Designing a minibinder for a DjlA N-terminal domain-containing protein

A small patch of hydrocarbon surrounded by charges poses a chemical problem: a binder has to cover the oily side chains while leaving their charged neighbors a partner or access to water. This site, on a co-chaperone DjlA N-terminal domain-containing protein from unclassified Betaproteobacteria, mixed leucines and prolines with glutamates, lysines and arginines. All structures and binding outcomes here were computed, and none was measured in the laboratory.

The target sequence: MKNQLFRGRSPHKRATLSGRVSLYRIALCCRAAPGLGCGSRAKLVLLELESNPAVAEAWLNRSGTLLAVAGKITYPRSAFLQPLLDRHGLAGKAVRGEERARALEGFLSGAGWYRGTEVDRLSEKEAEIIAARLVRRLRARLPLCDEKVEALRSAFARVCAHELVQHPAKPEKARRERIACEILEAGRRHLDAKEMAVLQEVAAVGYRPLRGDE

The starting 74-residue minibinder: SDADFPNETREEKIERLKRALVYREYILQEAQQREKAKGPEAARAFLREFGFPGDVEALKRKIADIRRRLAELQ

Computed backbone of the complex, before any changes:
Amino acid sequence: MKNQLFRGRSPHKRATLSGRVSLYRIALCCRAAPGLGCGSRAKLVLLELESNPAVAEAWLNRSGTLLAVAGKITYPRSAFLQPLLDRHGLAGKAVRGEERARALEGFLSGAGWYRGTEVDRLSEKEAEIIAARLVRRLRARLPLCDEKVEALRSAFARVCAHELVQHPAKPEKARRERIACEILEAGRRHLDAKEMAVLQEVAAVGYRPLRGDE
Amino acid sequence: SDADFPNETREEKIERLKRALVYREYILQEAQQREKAKGPEAARAFLREFGFPGDVEALKRKIADIRRRLAELQ
Repeated sequence: MKNQLFRGRSPHKRATLSGRVSLYRIALCCRAAPGLGCGSRAKLVLLELESNPAVAEAWLNRSGTLLAVAGKITYPRSAFLQPLLDRHGLAGKAVRGEERARALEGFLSGAGWYRGTEVDRLSEKEAEIIAARLVRRLRARLPLCDEKVEALRSAFARVCAHELVQHPAKPEKARRERIACEILEAGRRHLDAKEMAVLQEVAAVGYRPLRGDE
Repeated sequence: SDADFPNETREEKIERLKRALVYREYILQEAQQREKAKGPEAARAFLREFGFPGDVEALKRKIADIRRRLAELQ
């Protein structure tokens, strides 16, 4: 799964961008994995930005709270960025002053920023979190051995990651519904009919955190 | 187009076109699924929301054009 088109830039090389970067506070956080940026939504934003000839690079931080956009010559103006953010349903705010200086320092120093399809790593992390949650909920109701728990977790993570990575333009409701279907299909390979009835109930609740499941 | 960025190197143009292709291929994939599930009008509405004029066939032609331009540059 190598994609060298969007390979990350080292901290030394990032320093050359410092005068050409606009920073935007945004809300691309994952509802299924609080504290983690949403790789599926971010992917379309970053890919659209980098398809524009005026943009050199577009980056999201790990938490999905900051967008860094480097222009090829100078920093992009907010009038350039705002229509794109609006199209993606994002309320973005330009980061200025001291807040910008701190965010820029974080960006230039390196770790925890993702460019283009590198956000697929965030989607893969989200899928692992979803899978662990579903298996935990299932095991609370079924006497599953450790080997079966791990087989289910691995299968659920695989189908979730595939959907999140391969279908970034799908509406969130449709994506949730497809993931639920794929979870049930994966479960049928490991569970009998009684156990599948329990999985169907677990899947119907959804895969986002619940107050009791925190 | 090529005229939009006159100082762009050949390699920069190749990378930009590859990125443009990846983005459009994801949009096409979803548009095709909507066309299959809900018909061509639903696909056109989706494409319009993402700023693409025309229908699924127009987007396919644009993607083919980008691929041709990449082949000429490589």

In the starting model, the binder's first helix lay across the target's L44 and L47 and reached its loop from Q166 to P171. A binder loop carrying F5 and E8 met the target's P53 and K72. Each round altered the running best, initially this starting design.

Round 1. The variant with F to N at position 50 was predicted to engage the target more strongly than the running best did. On the binder's second helix, F50 had only grazed the target's L44, R87 and H88, and N50 grazed just R87. A small polar group may have suited this rim better than a poorly buried ring. Although the binder's Y26 lost contact with the target's Q166, N50 was carried forward.

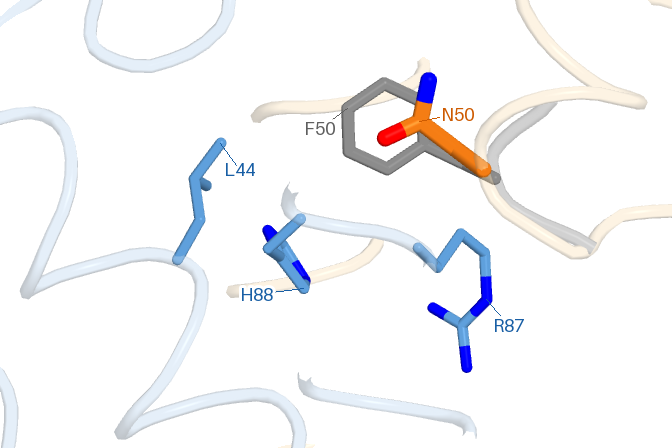
F to N at position 50 near the target's L44, R87 and H88, with the old side chain gray, the new one orange and target residues blue. Only one of the repeated predictions is pictured each time, with dashes for its possible hydrogen bonds; the text follows the consensus of the predictions, so the two can differ.

Round 2. Introduced together, R to L at position 24 and N to D at position 50 severely compromised predicted affinity. The original residues had only brushed the target's S51 and R87, respectively, and the variant had no reliable placement. Such light contacts did not explain the loss.

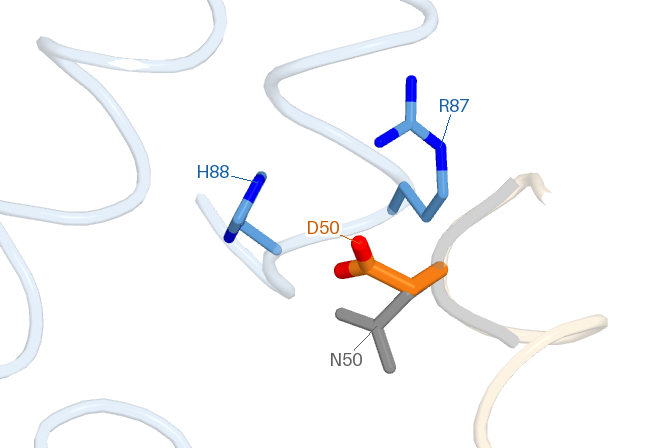
N to D at position 50, overlaid on the earlier pose, near the target's R87 and H88.

Round 3. With E to K at position 8 and A to Y at position 20, the binder was expected to bind far less tightly than the running best. E8 had formed a salt bridge with the target's K72, and A20 had rested against its S51. No dependable pose emerged. Charge repulsion from the lysine or crowding by the tyrosine could have been responsible.

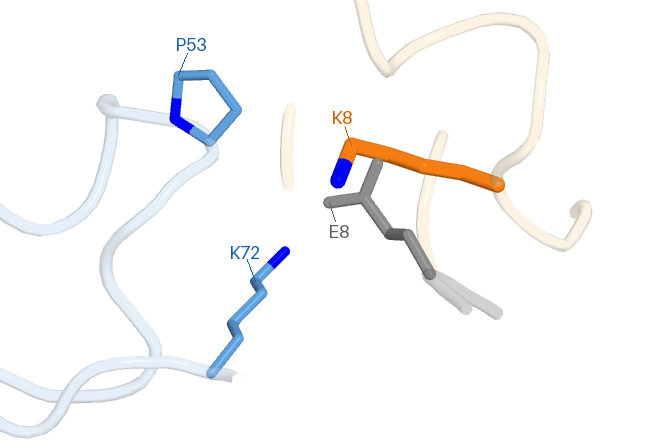
E to K at position 8, with the target's P53 and K72.

Round 4. Per the model, Y to F at position 23 with Y to I at position 26 probably enhanced recognition of the target. F23 kept the packing against the target's L44, L47 and E48 but gave up the hydrogen bond to E48. I26 retained the target's K43 and P168, losing L47 and the hydrogen bond to K43. The binder's Q29 also lost its hydrogen bond to the target's Q166 backbone, while its E8 and R34 gained packing against the target's K72 and P171. Hydrogen bonds must repay the cost of shedding water, and these may have offered little net benefit. Both replacements were kept, their separate contributions unknown.

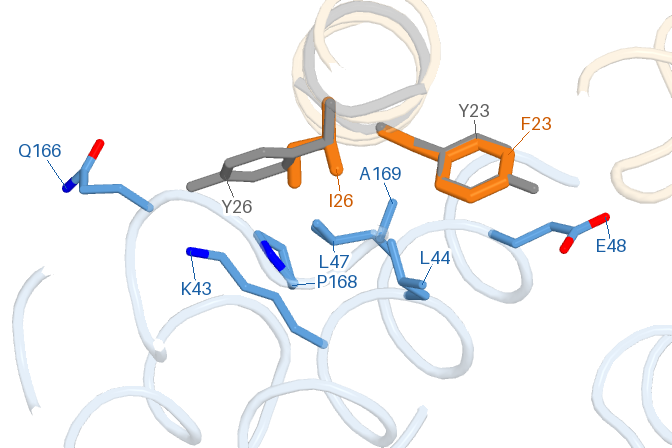
Y to F at position 23 and Y to I at position 26, with the target's K43, L44, L47, E48 and P168.

Round 5. The variant with F to Y at position 5 and R to P at position 16 engaged the target far less strongly in the prediction. Y5 kept the target's K72 and I73 but lost P53 and A54. R16 had lain along the target's S51, N52 and P53, whereas P16 merely skimmed E50 and K72. Proline, lacking a backbone NH, may also have disturbed the first helix.

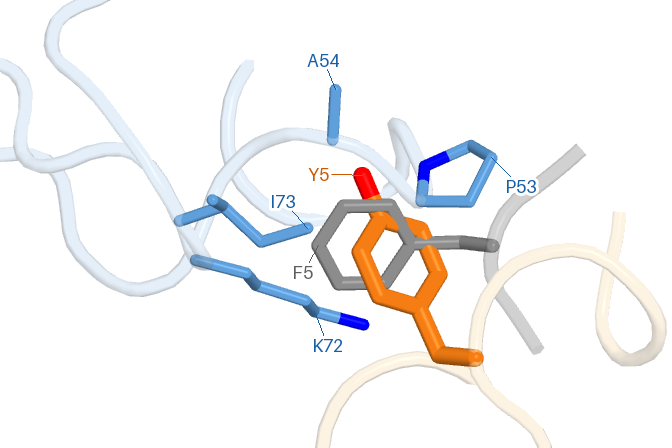
F to Y at position 5, with the old binder overlaid on the new pose, near the target's P53, A54, K72 and I73.

Round 6. Combining F to M at position 23 with E to D at position 49 lowered computed affinity. M23 touched the target's L47 and E48 but lost L44, which the binder's I27 picked up. Position 49, on the second helix, still only grazed the target's R87. A flexible chain perhaps covered the leucines less well than a ring.

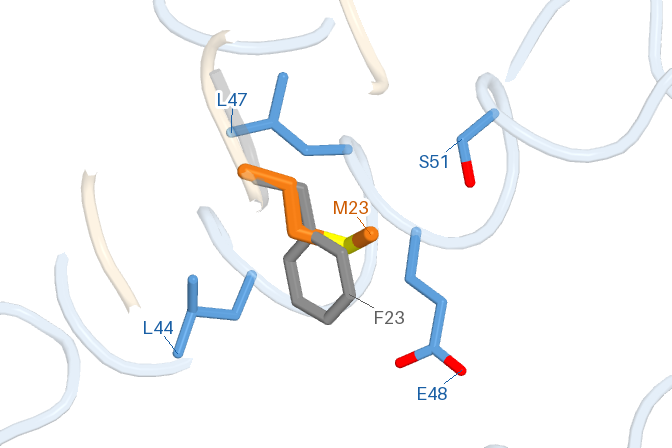
F to M at position 23, with the target's L44, L47, E48 and S51.

Round 7. With A to T at position 20 and F to N at position 46, predicted binding was much looser, and the model could not settle on a pose. Branched threonine may have been too bulky against the target's S51. F46, on the second helix, had hardly reached the target's A169, so any role it had might have been in the binder's own fold.

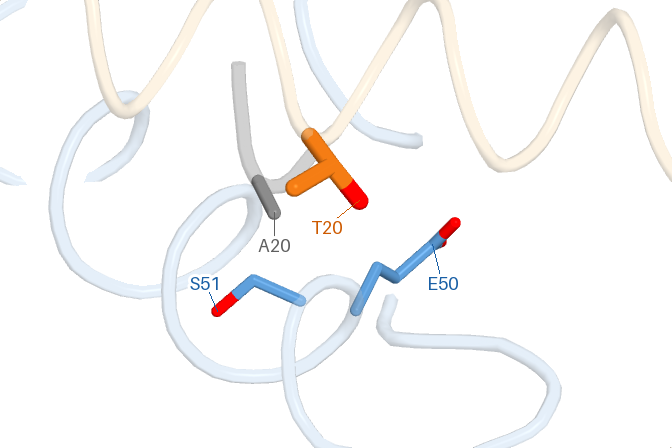
A to T at position 20, beside the target's E50 and S51.

Round 8. According to the model, F to G at position 5 with F to R at position 23 probably impaired recognition severely, leaving no trustworthy pose. Glycine removed the ring that had covered the target's P53 and A54, and arginine brought a charge to the position facing its leucines. Either could have been costly.

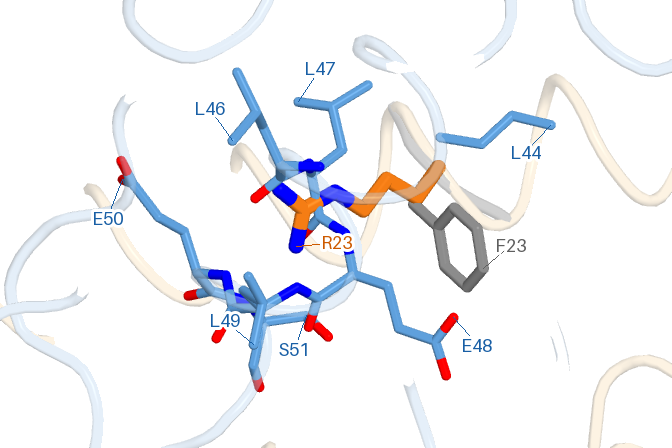
F to R at position 23, overlaid on the earlier pose, near the target's L44, L47 and E48.

Round 9. The variant with R to K at position 19 and E to Q at position 49 was predicted to engage the target more strongly than the running best did. Like the arginine, K19 leaned on the target's L47 and formed a salt bridge with its E50, close to the like charge of its R115. Q49 still only brushed the target's R87. These unchanged contacts did not explain the gain, and both replacements were carried forward.

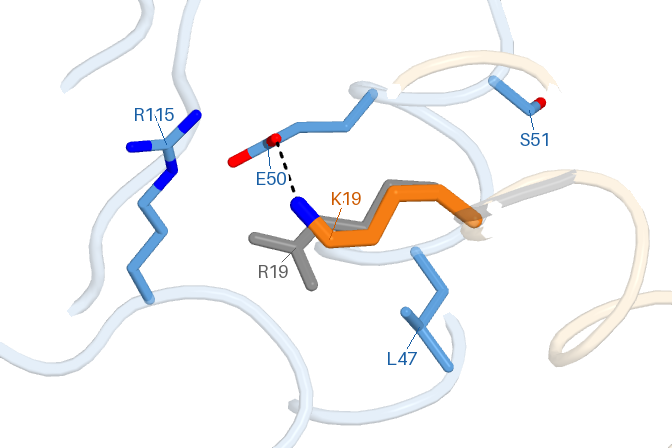
R to K at position 19, with the target's L47, E50, S51 and R115.

Round 10. Introduced together, F to I at position 5 and E to G at position 8 compromised predicted affinity. Neither new loop residue held a steady contact, so the packing on the target's P53 and A54 and the salt bridge with its K72 were lost. The loop had apparently been a useful secondary anchor.

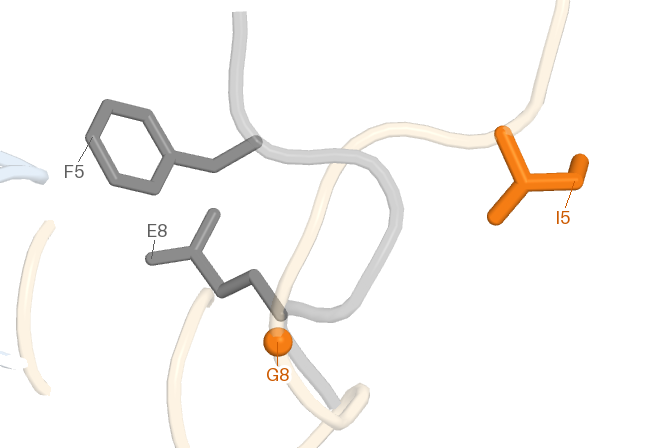
F to I at position 5 and E to G at position 8, with the old binder overlaid on the new pose and no target residue close enough to draw.

Round 11. With Q to R at position 29 and E to Y at position 30, the binder was expected to bind far less tightly, and its placement was uncertain. Q29 had only skimmed the target's Q166 and H167, while E30 had rested on its A169 and K170. Removing an acid and adding a base near that lysine may have been unfavorable.

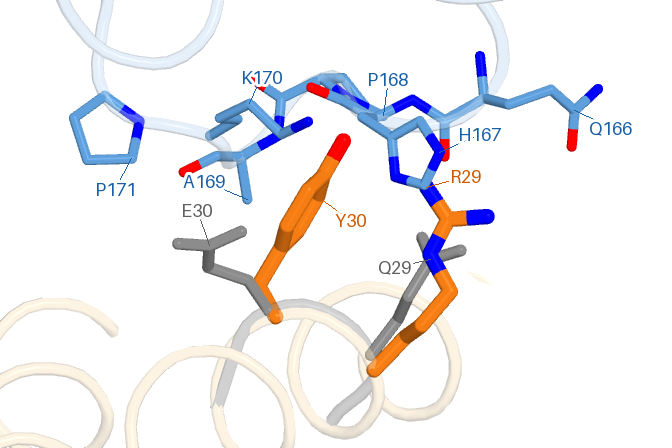
Q to R at position 29 and E to Y at position 30, overlaid on the earlier pose, along the target's Q166 to P171.

Round 12. Per the model, I to Q at position 27 with G to E at position 51 probably damaged recognition badly, and no reliable pose was found. I27 had lightly touched the target's L44 and A169, and G51 its R87, which explained little. Losing a first-helix hydrophobe or a flexible loop glycine might have unsettled the binder itself.

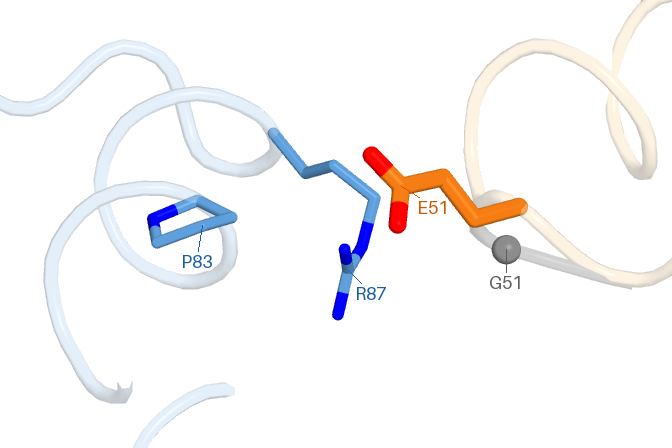
G to E at position 51, overlaid on the earlier pose, near the target's P83 and R87.

Round 13. The variant with E to Y at position 30 and Q to E at position 49 engaged the target far less strongly in the computation, without a dependable pose. E49, at the rim near the target's R87, had been tolerated in earlier designs. Suspicion therefore fell on Y30, shared with round 11, which perhaps fitted poorly against the target's A169 and K170.

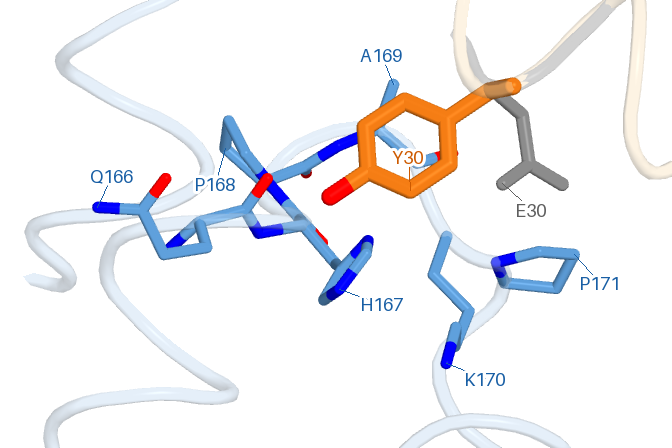
E to Y at position 30, overlaid on the earlier pose, near the target's A169, K170 and P171.

Round 14. Pairing K to T at position 19 with R to W at position 34 sharply reduced predicted affinity and left the pose unresolved. Short, neutral threonine could not reproduce the salt bridge with the target's E50. Tryptophan may also have been awkward where R34 had lain against the target's P171.

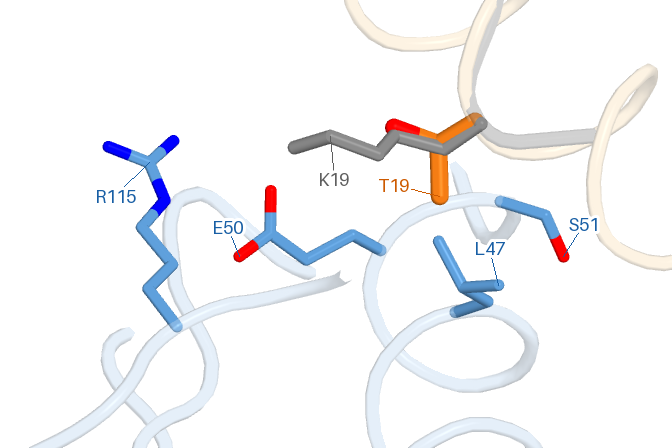
K to T at position 19, overlaid on the earlier pose, with the target's L47, E50 and R115.

Round 15. With F to I at position 23 alone, modelled binding was far weaker than in the running best. I23 kept the target's L44 and L47 but lost E48. The binder's A20, I26 and R34 lost the target's S51, K43 and P171, respectively, while its K18 and K19 picked up the target's L5 and F6, suggesting a shifted helix. Hydrophobicity was apparently insufficient without the ring's shape and reach.

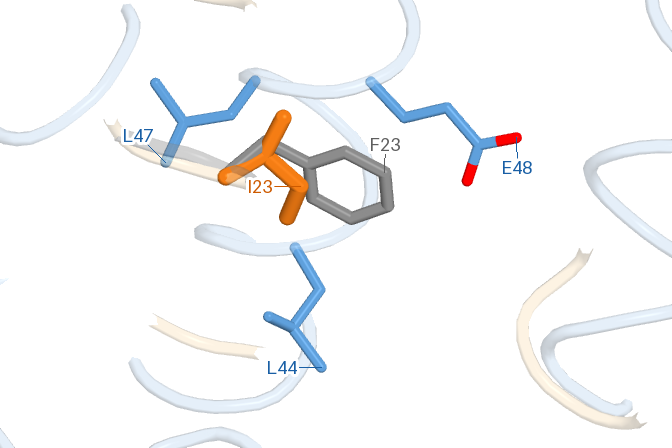
F to I at position 23, with the target's L44, L47 and E48.

Round 16. In the model, A to V at position 20 with F to Q at position 23 probably impaired recognition greatly, and no convincing pose remained. Valine added bulk against the target's S51, and glutamine offered its leucines a polar amide. Both were plausible causes.

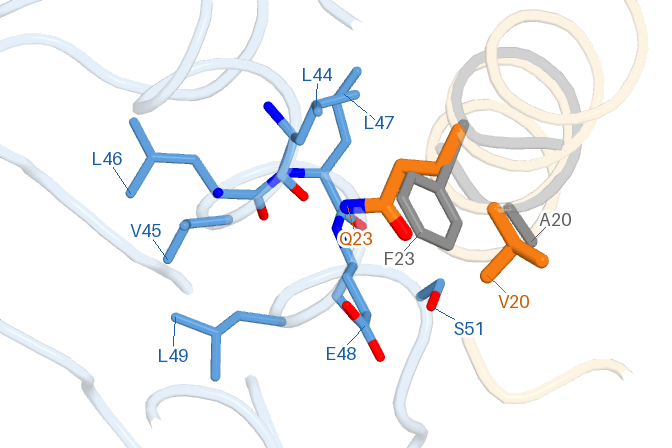
A to V at position 20 and F to Q at position 23, overlaid on the earlier pose, near the target's L44, L47, E48 and S51.

Round 17. The variant with F to L at position 5 and V to F at position 22 was predicted to engage the target much less strongly. The binder's L5 kept the target's P53 but lost A54. On the first helix, F22 retained the target's L47 and added T117. That extra contact may have reflected crowding, though the smaller loop residue could also have been responsible.

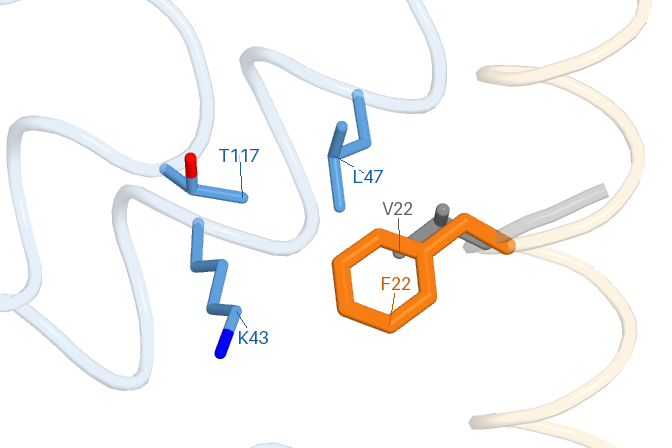
V to F at position 22, with the target's K43, L47 and T117.

The best design overall came from round 9 and carried K19, F23, I26, Q49 and N50. Its predicted binding was far better than the starting design's, with a confidently modelled interface.

The final sequence: SDADFPNETREEKIERLKKALVFREIILQEAQQREKAKGPEAARAFLRQNGFPGDVEALKRKIADIRRRLAELQ

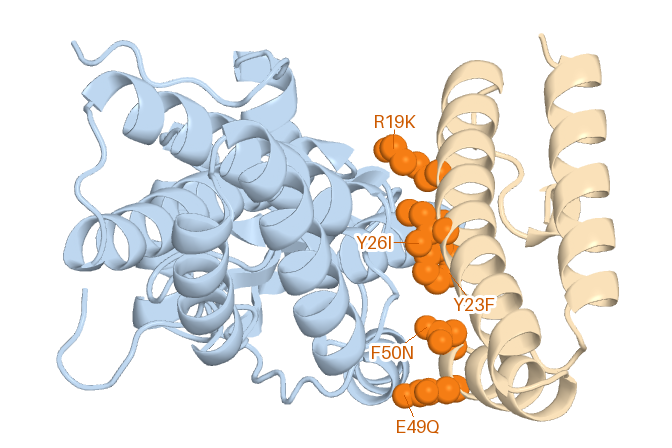
The whole final complex, with the target pale blue, the binder pale orange and side chains differing from the start as orange spheres.

The predictions favored a binder with an aromatic ring at position 23 over the target's L44, L47 and E48, flanked by compact hydrophobes: V22 against the target's L47 and I26 against its K43 and P168. They also favored a small A20 against the target's S51 and a long, positive side chain at position 19 for its E50. At one end, the binder's F5 and R16 covered the target's P53 region, and acidic E8 paired with its K72. At the other, the binder's E30 and R34 met the target's A169 to P171. Neutral amides at positions 49 and 50 suited the rim near the target's R87.

The clearest thing to avoid, in these predictions, was losing the ring at position 23. Extra bulk at 20 or 22, proline at 16, tyrosine at 30 and replacement of F5, E8 or the positive charge at 19 were also disfavored, although those warnings came from paired replacements and were less certain.